Scientist: The target is a zinc-finger domain-containing transposase protein of the IS204/IS1001/IS1096/IS1165 group, from Bacillus smithii, and the design is a 90-residue minibinder.

Target sequence: MHSHFITKLLGLEDVEITHVEDQITDFEIHIQTPVKVQKCPCCQKETSSVHDDRMQKIRDVKVFEKYCFLISRKRRYRCKSCGIRFYEPYSFLER

Starting design: NHNKNKRIRYFKTLKAVLKALKGKKKRRRLREGIRFARRIAGQPKVKFPKDKYGPRIPFEIRMDENMTVVAVAYRDKKGRLRMKYRIEEQ

Predicted starting complex, target first:
Amino acid sequence: MHSHFITKLLGLEDVEITHVEDQITDFEIHIQTPVKVQKCPCCQKETSSVHDDRMQKIRDVKVFEKYCFLISRKRRYRCKSCGIRFYEPYSFLER
Amino acid sequence: NHNKNKRIRYFKTLKAVLKALKGKKKRRRLREGIRFARRIAGQPKVKFPKDKYGPRIPFEIRMDENMTVVAVAYRDKKGRLRMKYRIEEQ
Repeated sequence: MHSHFITKLLGLEDVEITHVEDQITDFEIHIQTPVKVQKCPCCQKETSSVHDDRMQKIRDVKVFEKYCFLISRKRRYRCKSCGIRFYEPYSFLER
Repeated sequence: NHNKNKRIRYFKTLKAVLKALKGKKKRRRLREGIRFARRIAGQPKVKFPKDKYGPRIPFEIRMDENMTVVAVAYRDKKGRLRMKYRIEEQ
């Protein structure tokens, strides 16, 4: 369980590592996806307009013999047509 | 004033950083941190986000409560994984 998620994450083409904090007791990998064109879930029109973001801590896992936390930037996009704000999909957490 | 609380020293090579560190424990800690950093940064699908100085990944390796070594990973023109280093002390 612990290694499957990280192996899948490191295999994804759309994930960037922005920085890594190697603490004495734990290891934090900071990740994000590039800004991309998204489809509005309400009206299906496309947008690449970023409204804001937040940092989300993803469960601790083991990476190359160390336990670590993934700290993910999660962006909200804004639909230019209908004005709703929605989070980018978290596809690397889904199966 | 914020900057007066931190001392930063820059190094071009791992050897130079190791010489500046005092004690076998810190040197071992740094070597382990760099080995791990190279394993992460060297993964085929890891992308280096661009900043104003080019694509880079800083690895902040804690030595103790007051000292961090930052190894900044980047790729040169030949695609070789390279690192520059700095010591940050409080």

How does the design sit?

Colleague: Its second strand pairs with the target's backbone at Val20 and Asp22. Its second helix lies against the target's Phe27, Val63 and Phe64, and a loop reaches Leu10 and Ile17. All structures and binding effects here are computed, not measured. Changes are always in the binder, and the residues they touch are the target's.

Scientist: Take Phe36Leu, Lys45Arg and Arg62Lys. Helix residue Phe36 packs against Phe27, Val63, Phe64 and Lys66, loop residue Lys45 grazes the stretch around Gly11, and strand residue Arg62 touches Ile24 and pairs with Asp22's backbone.

Colleague: Predicted binding is about the same, so the start remains the working design. Leu36 keeps only Phe27, Arg45 hydrogen-bonds to Gly11's backbone, and Lys62 keeps the pairing. Gains and losses may cancel.

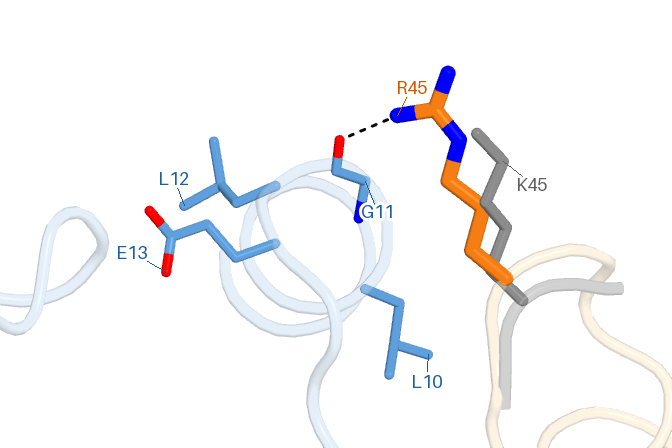
Lys45Arg near the target's Leu10 to Glu13, with the old side chain gray, the new one orange and target residues blue. The close-ups each come from a single predicted structure, whose polar contacts are dashed; the discussion ignores those that don't recur across predictions.

Scientist: What about Arg62Lys with Lys47Ser? Lys47, in the loop, lies against Glu13 and Glu16 and bonds backbone to backbone with Ile17.

Colleague: No real change is expected. Ser47 only brushes Glu16, and Lys62 touches Gln23 instead of Ile24. The long side chain at 47 seems dispensable here.

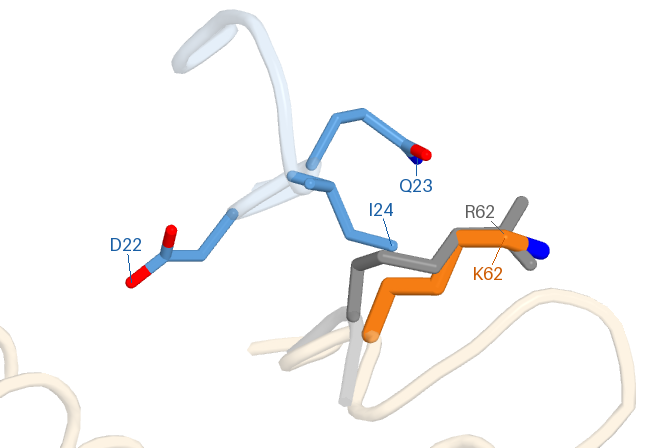
Arg62Lys beside the target's Asp22, Gln23 and Ile24.

Scientist: And Phe36His with Pro58Gln? Phe36 covers the hydrophobic patch around Phe64, while strand residue Pro58 rests on His19 and pairs with Val20.

Colleague: Again the prediction hardly moves. His36 touches only Phe64, and Gln58 loses His19 but keeps the backbone bond, which may matter more.

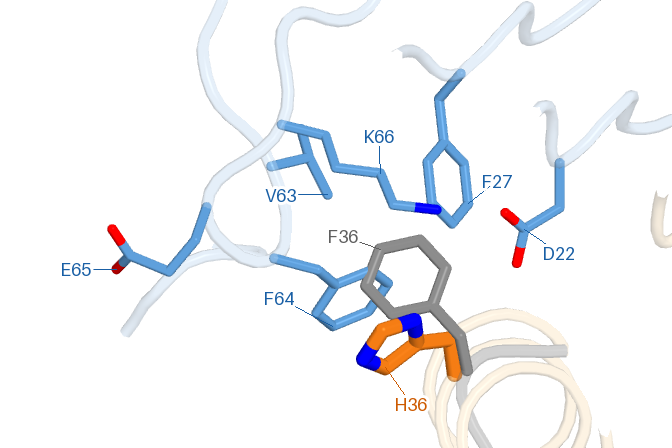
Phe36His with the target's Phe27, Val63, Phe64 and Lys66.

Scientist: Suppose Phe36Leu comes with Glu60Lys. Strand residue Glu60 pairs with Val20 and Asp22, but sits near the like-charged Glu21.

Colleague: This is expected to bind about as well as the start. Leu36 touches Phe27 and Phe64, and Lys60 lies against His19 and Glu21 without a salt bridge. Removing the repulsion brings no evident gain in this pairing.

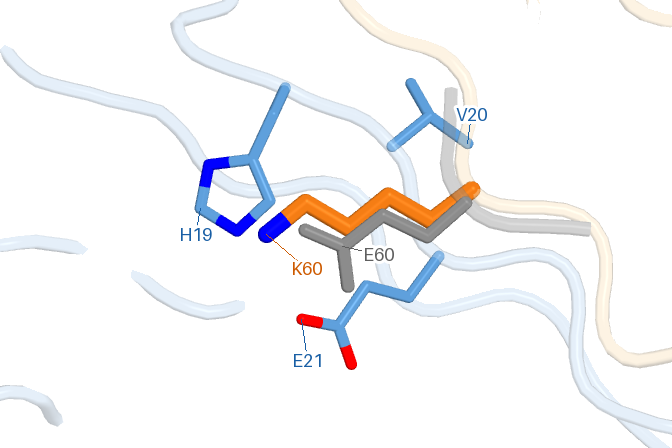
Glu60Lys beside the target's His19, Val20 and Glu21.

Scientist: How about Lys47Gln, Ile61Gln and Met63Gly? Lys47 lies along Glu13 and Glu16; on the strand, Ile61 touches Asp22 and Met63 skims Ile24.

Colleague: That variant is expected to be a much weaker binder, with no reliable placement on the target. Losing two hydrophobic strand residues, one to flexible glycine, may unsettle the binder's fold, though no change is isolated.

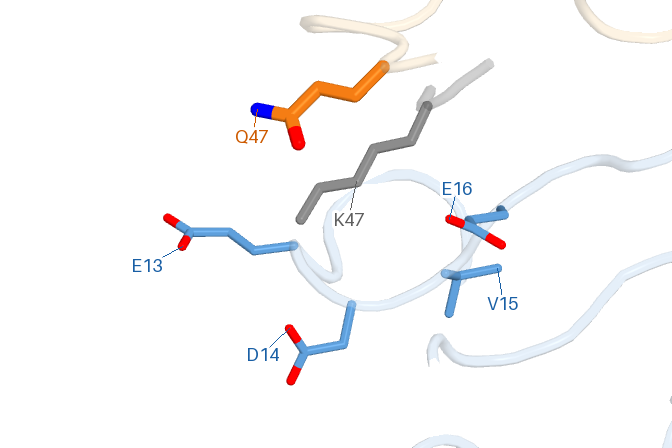
Lys47Gln overlaid on the working design's pose, near the target's Glu13 to Glu16.

Scientist: Consider Arg39Leu, Lys47Arg and Phe59Lys. Helix residue Arg39 touches Phe64 and forms a salt bridge with Glu65, Lys47 meets the same glutamates, and strand residue Phe59 packs against Val20.

Colleague: A far weaker binder is expected, and its position is uncertain. Putting a charge against hydrophobic Val20 is one plausible cause, and losing the salt bridge is another.

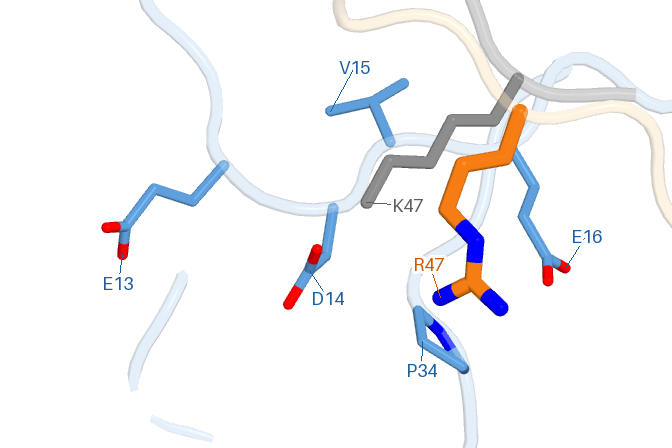
Lys47Arg with the target's Glu13 to Glu16 and Pro34.

Scientist: What of the aromatic set Phe36Trp, Arg39Phe and Ile61Tyr? The old residues touch the Phe27 patch, Phe64 and Glu65, and Asp22, respectively.

Colleague: It is expected to be a weaker binder, so the start stays. Trp36 reaches Ile6 but leaves Phe27 and Lys66, Phe39 finds no lasting partner, and Tyr61 still touches Asp22. The added bulk may not repay the lost salt bridge.

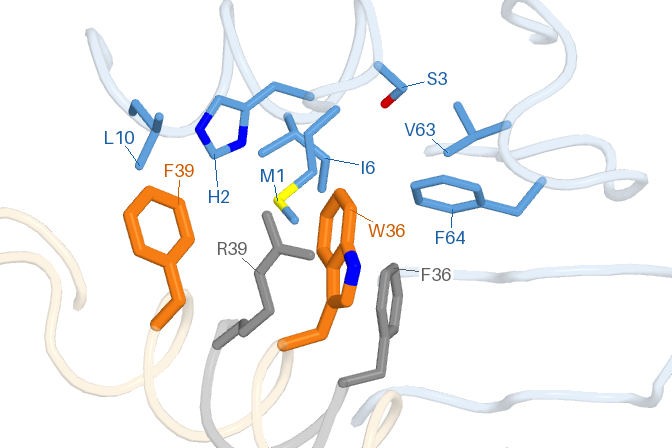
Phe36Trp and Arg39Phe with target residues including Ile6, Leu10, Val63 and Phe64.

Scientist: Then Gly33Ala, Lys47Met and Arg62Gln? Helix residue Gly33 just brushes Asp22, Lys47 meets Glu13, Glu16 and Ile17, and Arg62 meets Asp22 and Ile24.

Colleague: Expected binding stays level. Ala33 remains marginal, Met47 spreads over Asp14 to Glu16 and Pro34 and adds a backbone bond to Val15, and Gln62 keeps only the pairing. The loop's gain may offset the strand's loss.

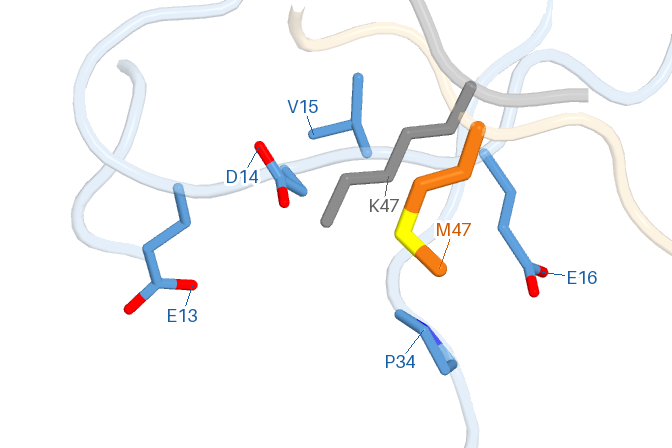
Lys47Met with the target's Glu13 to Glu16 and Pro34.

Scientist: What do Gln43Trp and Glu60Arg do? Loop residue Gln43 touches only Leu10, and Glu60 faces Glu21.

Colleague: This variant is expected to be a stronger binder and becomes the working design. Trp43 packs against Ile6, Leu10, Val63 and Phe64, while Arg60 forms a salt bridge with Glu21. The binder's Ile40 also meets Phe27. Covering hydrophobic surface and turning repulsion into attraction could both help, but their shares can't be separated.

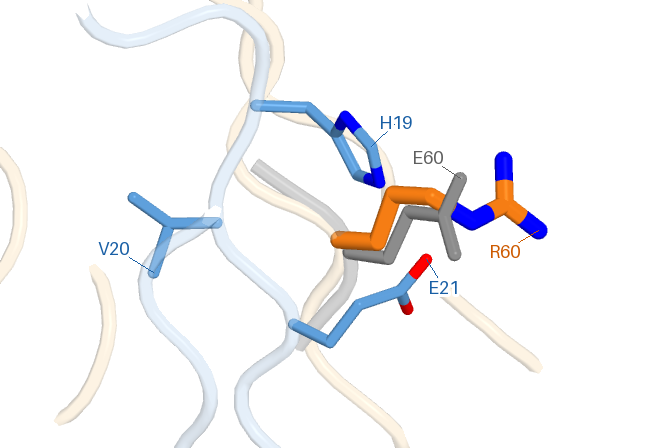
Glu60Arg beside the target's His19, Val20 and Glu21.

Scientist: From there, take Trp43Met and Arg62Ser. Trp43 spans that hydrophobic patch, and Arg62 now hydrogen-bonds to Gln23 as well as touching Ile24.

Colleague: A weaker binder is expected. Met43 keeps Ile6 and Leu10 but loses Val63 and Phe64, and Ser62 retains only its backbone bond. Both smaller side chains cover less of the target, which probably explains the drop.

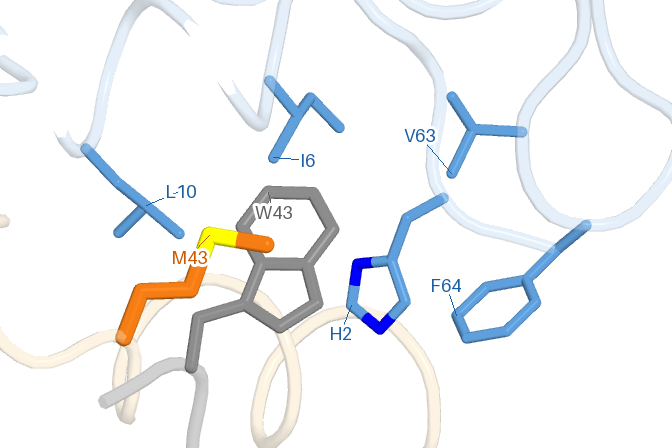
Trp43Met with the target's His2, Ile6, Leu10, Val63 and Phe64.

Scientist: And Phe59Met with Arg62Glu? Phe59 sits on Val20, and Arg62 lies along Asp22 to Ile24.

Colleague: This too is expected to be a weaker binder. Met59 still touches Val20, and Glu62 bonds to Ile24's backbone, but the binder's Trp43 loses Val63. A negative charge may suit this acidic stretch poorly, or methionine may fill the space less well.

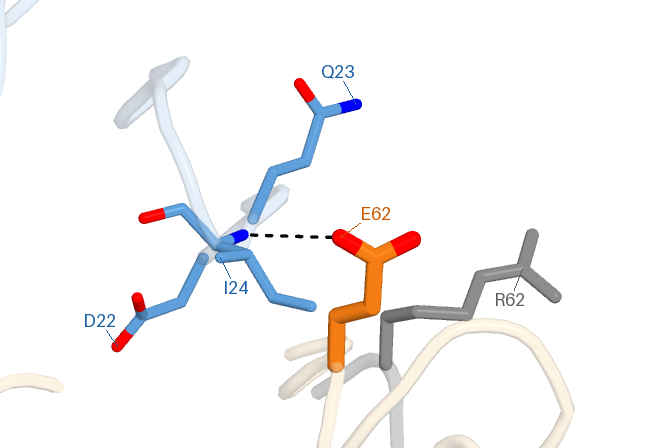
Arg62Glu beside the target's Asp22, Gln23 and Ile24.

Scientist: What about Ile57Glu, Phe59Met and Arg62Gln? Along the strand, the old residues touch Ile17, Val20, and Asp22 to Ile24.

Colleague: The expectation is a much weaker binder, with no dependable pose. The other two changes appeared in variants that fared less badly, so suspicion falls on Glu57, a charge where hydrophobic Ile17 was covered.

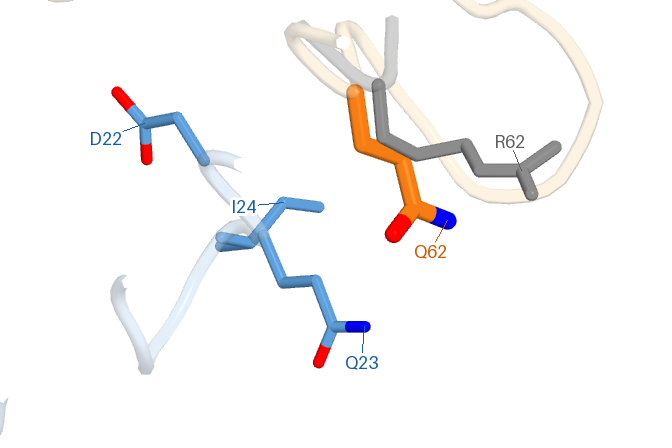
Arg62Gln with the target's Asp22, Gln23 and Ile24.

Scientist: Suppose Arg62Glu comes with Ile40Leu. Arg62 has those same partners, and helix residue Ile40 packs against Phe27.

Colleague: It is expected to be a weaker binder, so the working design stands. Leu40 touches Ile17 instead, Glu62 again bonds to Ile24, and the binder's Arg39 and Trp43 lose Phe64 and Val63, respectively. Both Glu62 variants fall back, which fits a charge mismatch without proving it.

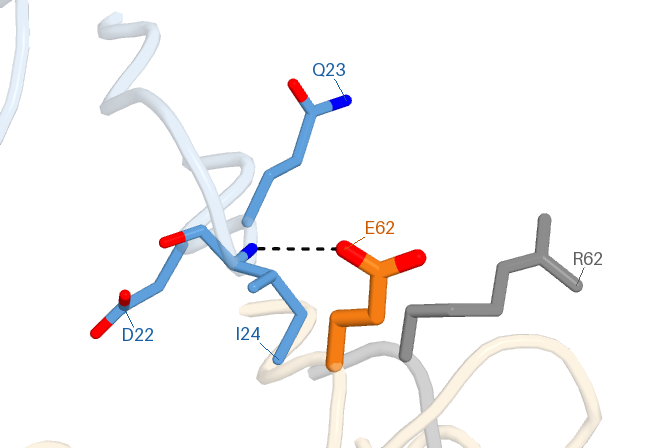
Arg62Glu next to the target's Asp22 to Ile24.

Scientist: How do Phe36Leu and Pro49Ala fare? Phe36 still covers the Phe27 patch, and loop residue Pro49 rests on Glu16, Ile17 and Thr18.

Colleague: Predicted binding is essentially unchanged, and neither is kept. Leu36 loses Val63, while Ala49 gains a backbone bond with Ile17. Alanine has the backbone NH that proline lacks, and that gain may balance the lost packing.

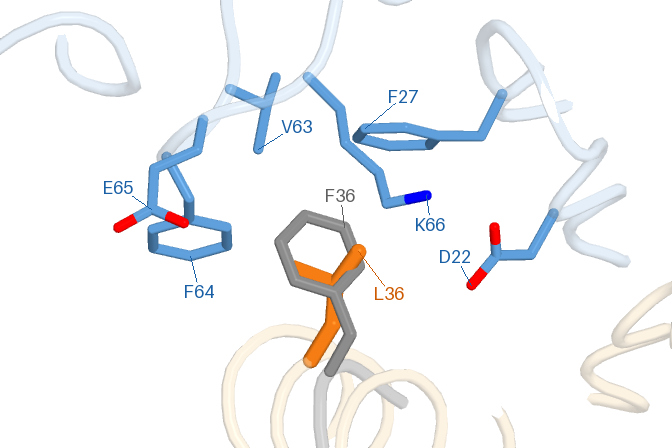
Phe36Leu with the target's Phe27, Val63, Phe64 and Lys66.

Scientist: And Gly33Ala, Pro49Ala and Pro58His together? Gly33 grazes Asp22, Pro49 lies on Glu16 to Thr18, and Pro58 touches His19 and pairs with Val20.

Colleague: This one is expected to be a stronger binder, and it becomes the working design. Ala49 bonds to Ile17's backbone, His58 pairs with both Thr18 and Val20, and Ala33 still hardly touches. Replacing the prolines probably extends the backbone pairing, though no change is tested alone.

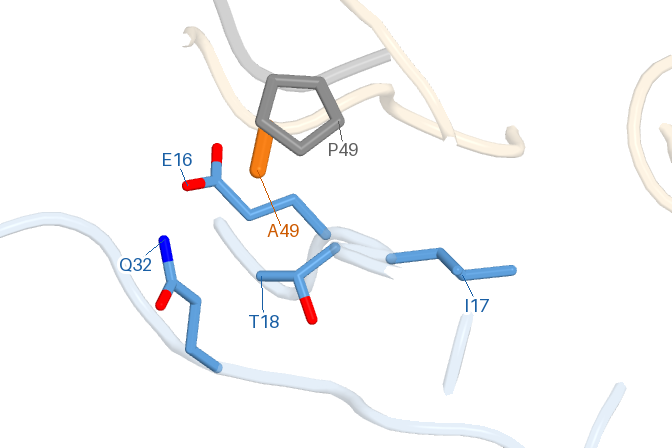
Pro49Ala with the target's Glu16, Ile17, Thr18 and Gln32.

Scientist: What about Arg29Tyr and Lys47Ile? Helix residue Arg29 forms a salt bridge with Asp22. Lys47 now hydrogen-bonds to the backbones of Leu10 and Leu12 and lies along Asp14 to Glu16.

Colleague: That is expected to be a far weaker binder. Tyr29 hydrogen-bonds to Asp22 and Lys66 but cannot form the salt bridge, and Ile47 loses the Leu10 and Leu12 bonds. Since position 47 tolerated changes earlier, Arg29 may be the larger loss, unless Lys47's new bonds have raised its value.

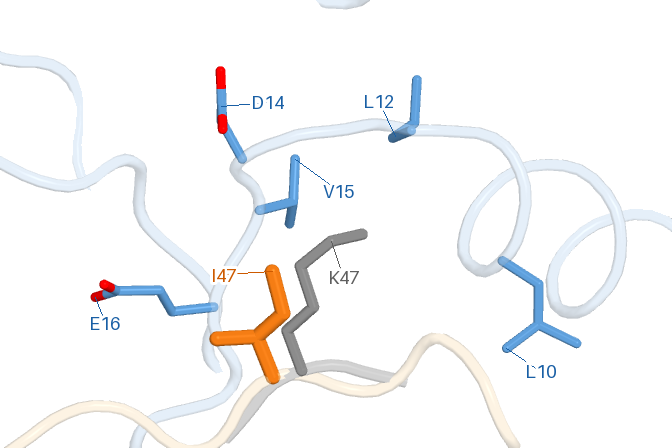
Lys47Ile with the target's Leu10, Leu12 and Asp14 to Glu16.

Scientist: And Arg39His with Ile57Thr? Here Arg39 packs against Phe64, and Ile57 against Ile17.

Colleague: A much weaker binder is expected, and neither is kept. His39 shifts to His2, Thr57 shifts to His19, and the binder's His58 loses its Thr18 bond. Uncovering Ile17 and Phe64 may loosen the interface.

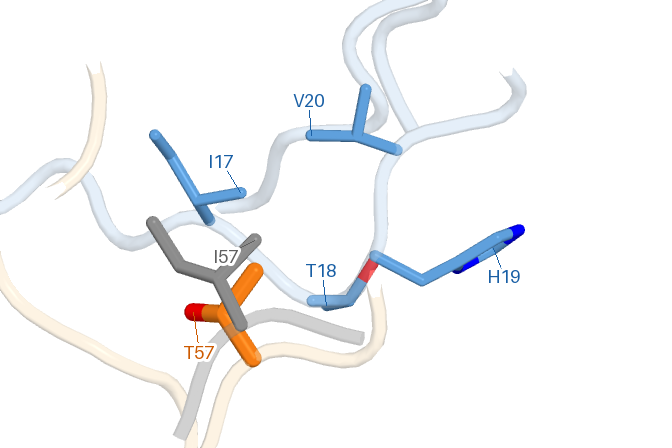
Ile57Thr beside the target's Ile17 to Val20.

Scientist: Which design comes out best overall?

Colleague: The one carrying Gly33Ala, Gln43Trp, Pro49Ala, Pro58His and Glu60Arg. It is expected to be a far stronger binder than the start, with a confidently predicted interface.

Final design: NHNKNKRIRYFKTLKAVLKALKGKKKRRRLREAIRFARRIAGWPKVKFAKDKYGPRIHFRIRMDENMTVVAVAYRDKKGRLRMKYRIEEQ

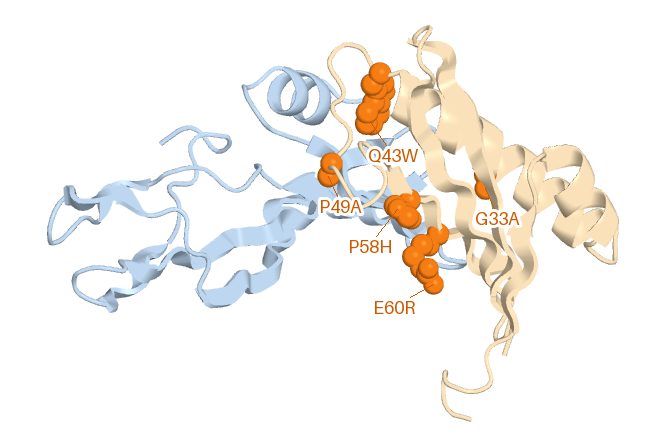
The final complex, with the target pale blue, the binder pale orange and the changed side chains as orange spheres.

Scientist: So what does this target want from a binder?

Colleague: The predictions favor backbone pairing along the target's Ile17 to Asp22, with the binder's positions 49 and 58 free of proline. They favor hydrophobic cover: a large aromatic at 43 over Ile6, Leu10 and Val63, isoleucine at 40 on Phe27, isoleucine at 57 on Ile17, and phenylalanine at 59 on Val20. Position 36 is more forgiving.

They also favor arginines at 29 and 60, facing the target's Asp22 and Glu21, along with the binder's Arg39 against Phe64 and Lys47 reaching the Leu10 and Leu12 backbone. They lean against polar or charged residues at 57 and 59, glutamate at 62, and stripping hydrophobic residues from 61 and 63. Because the changes came in groups, each single-position preference remains an inference.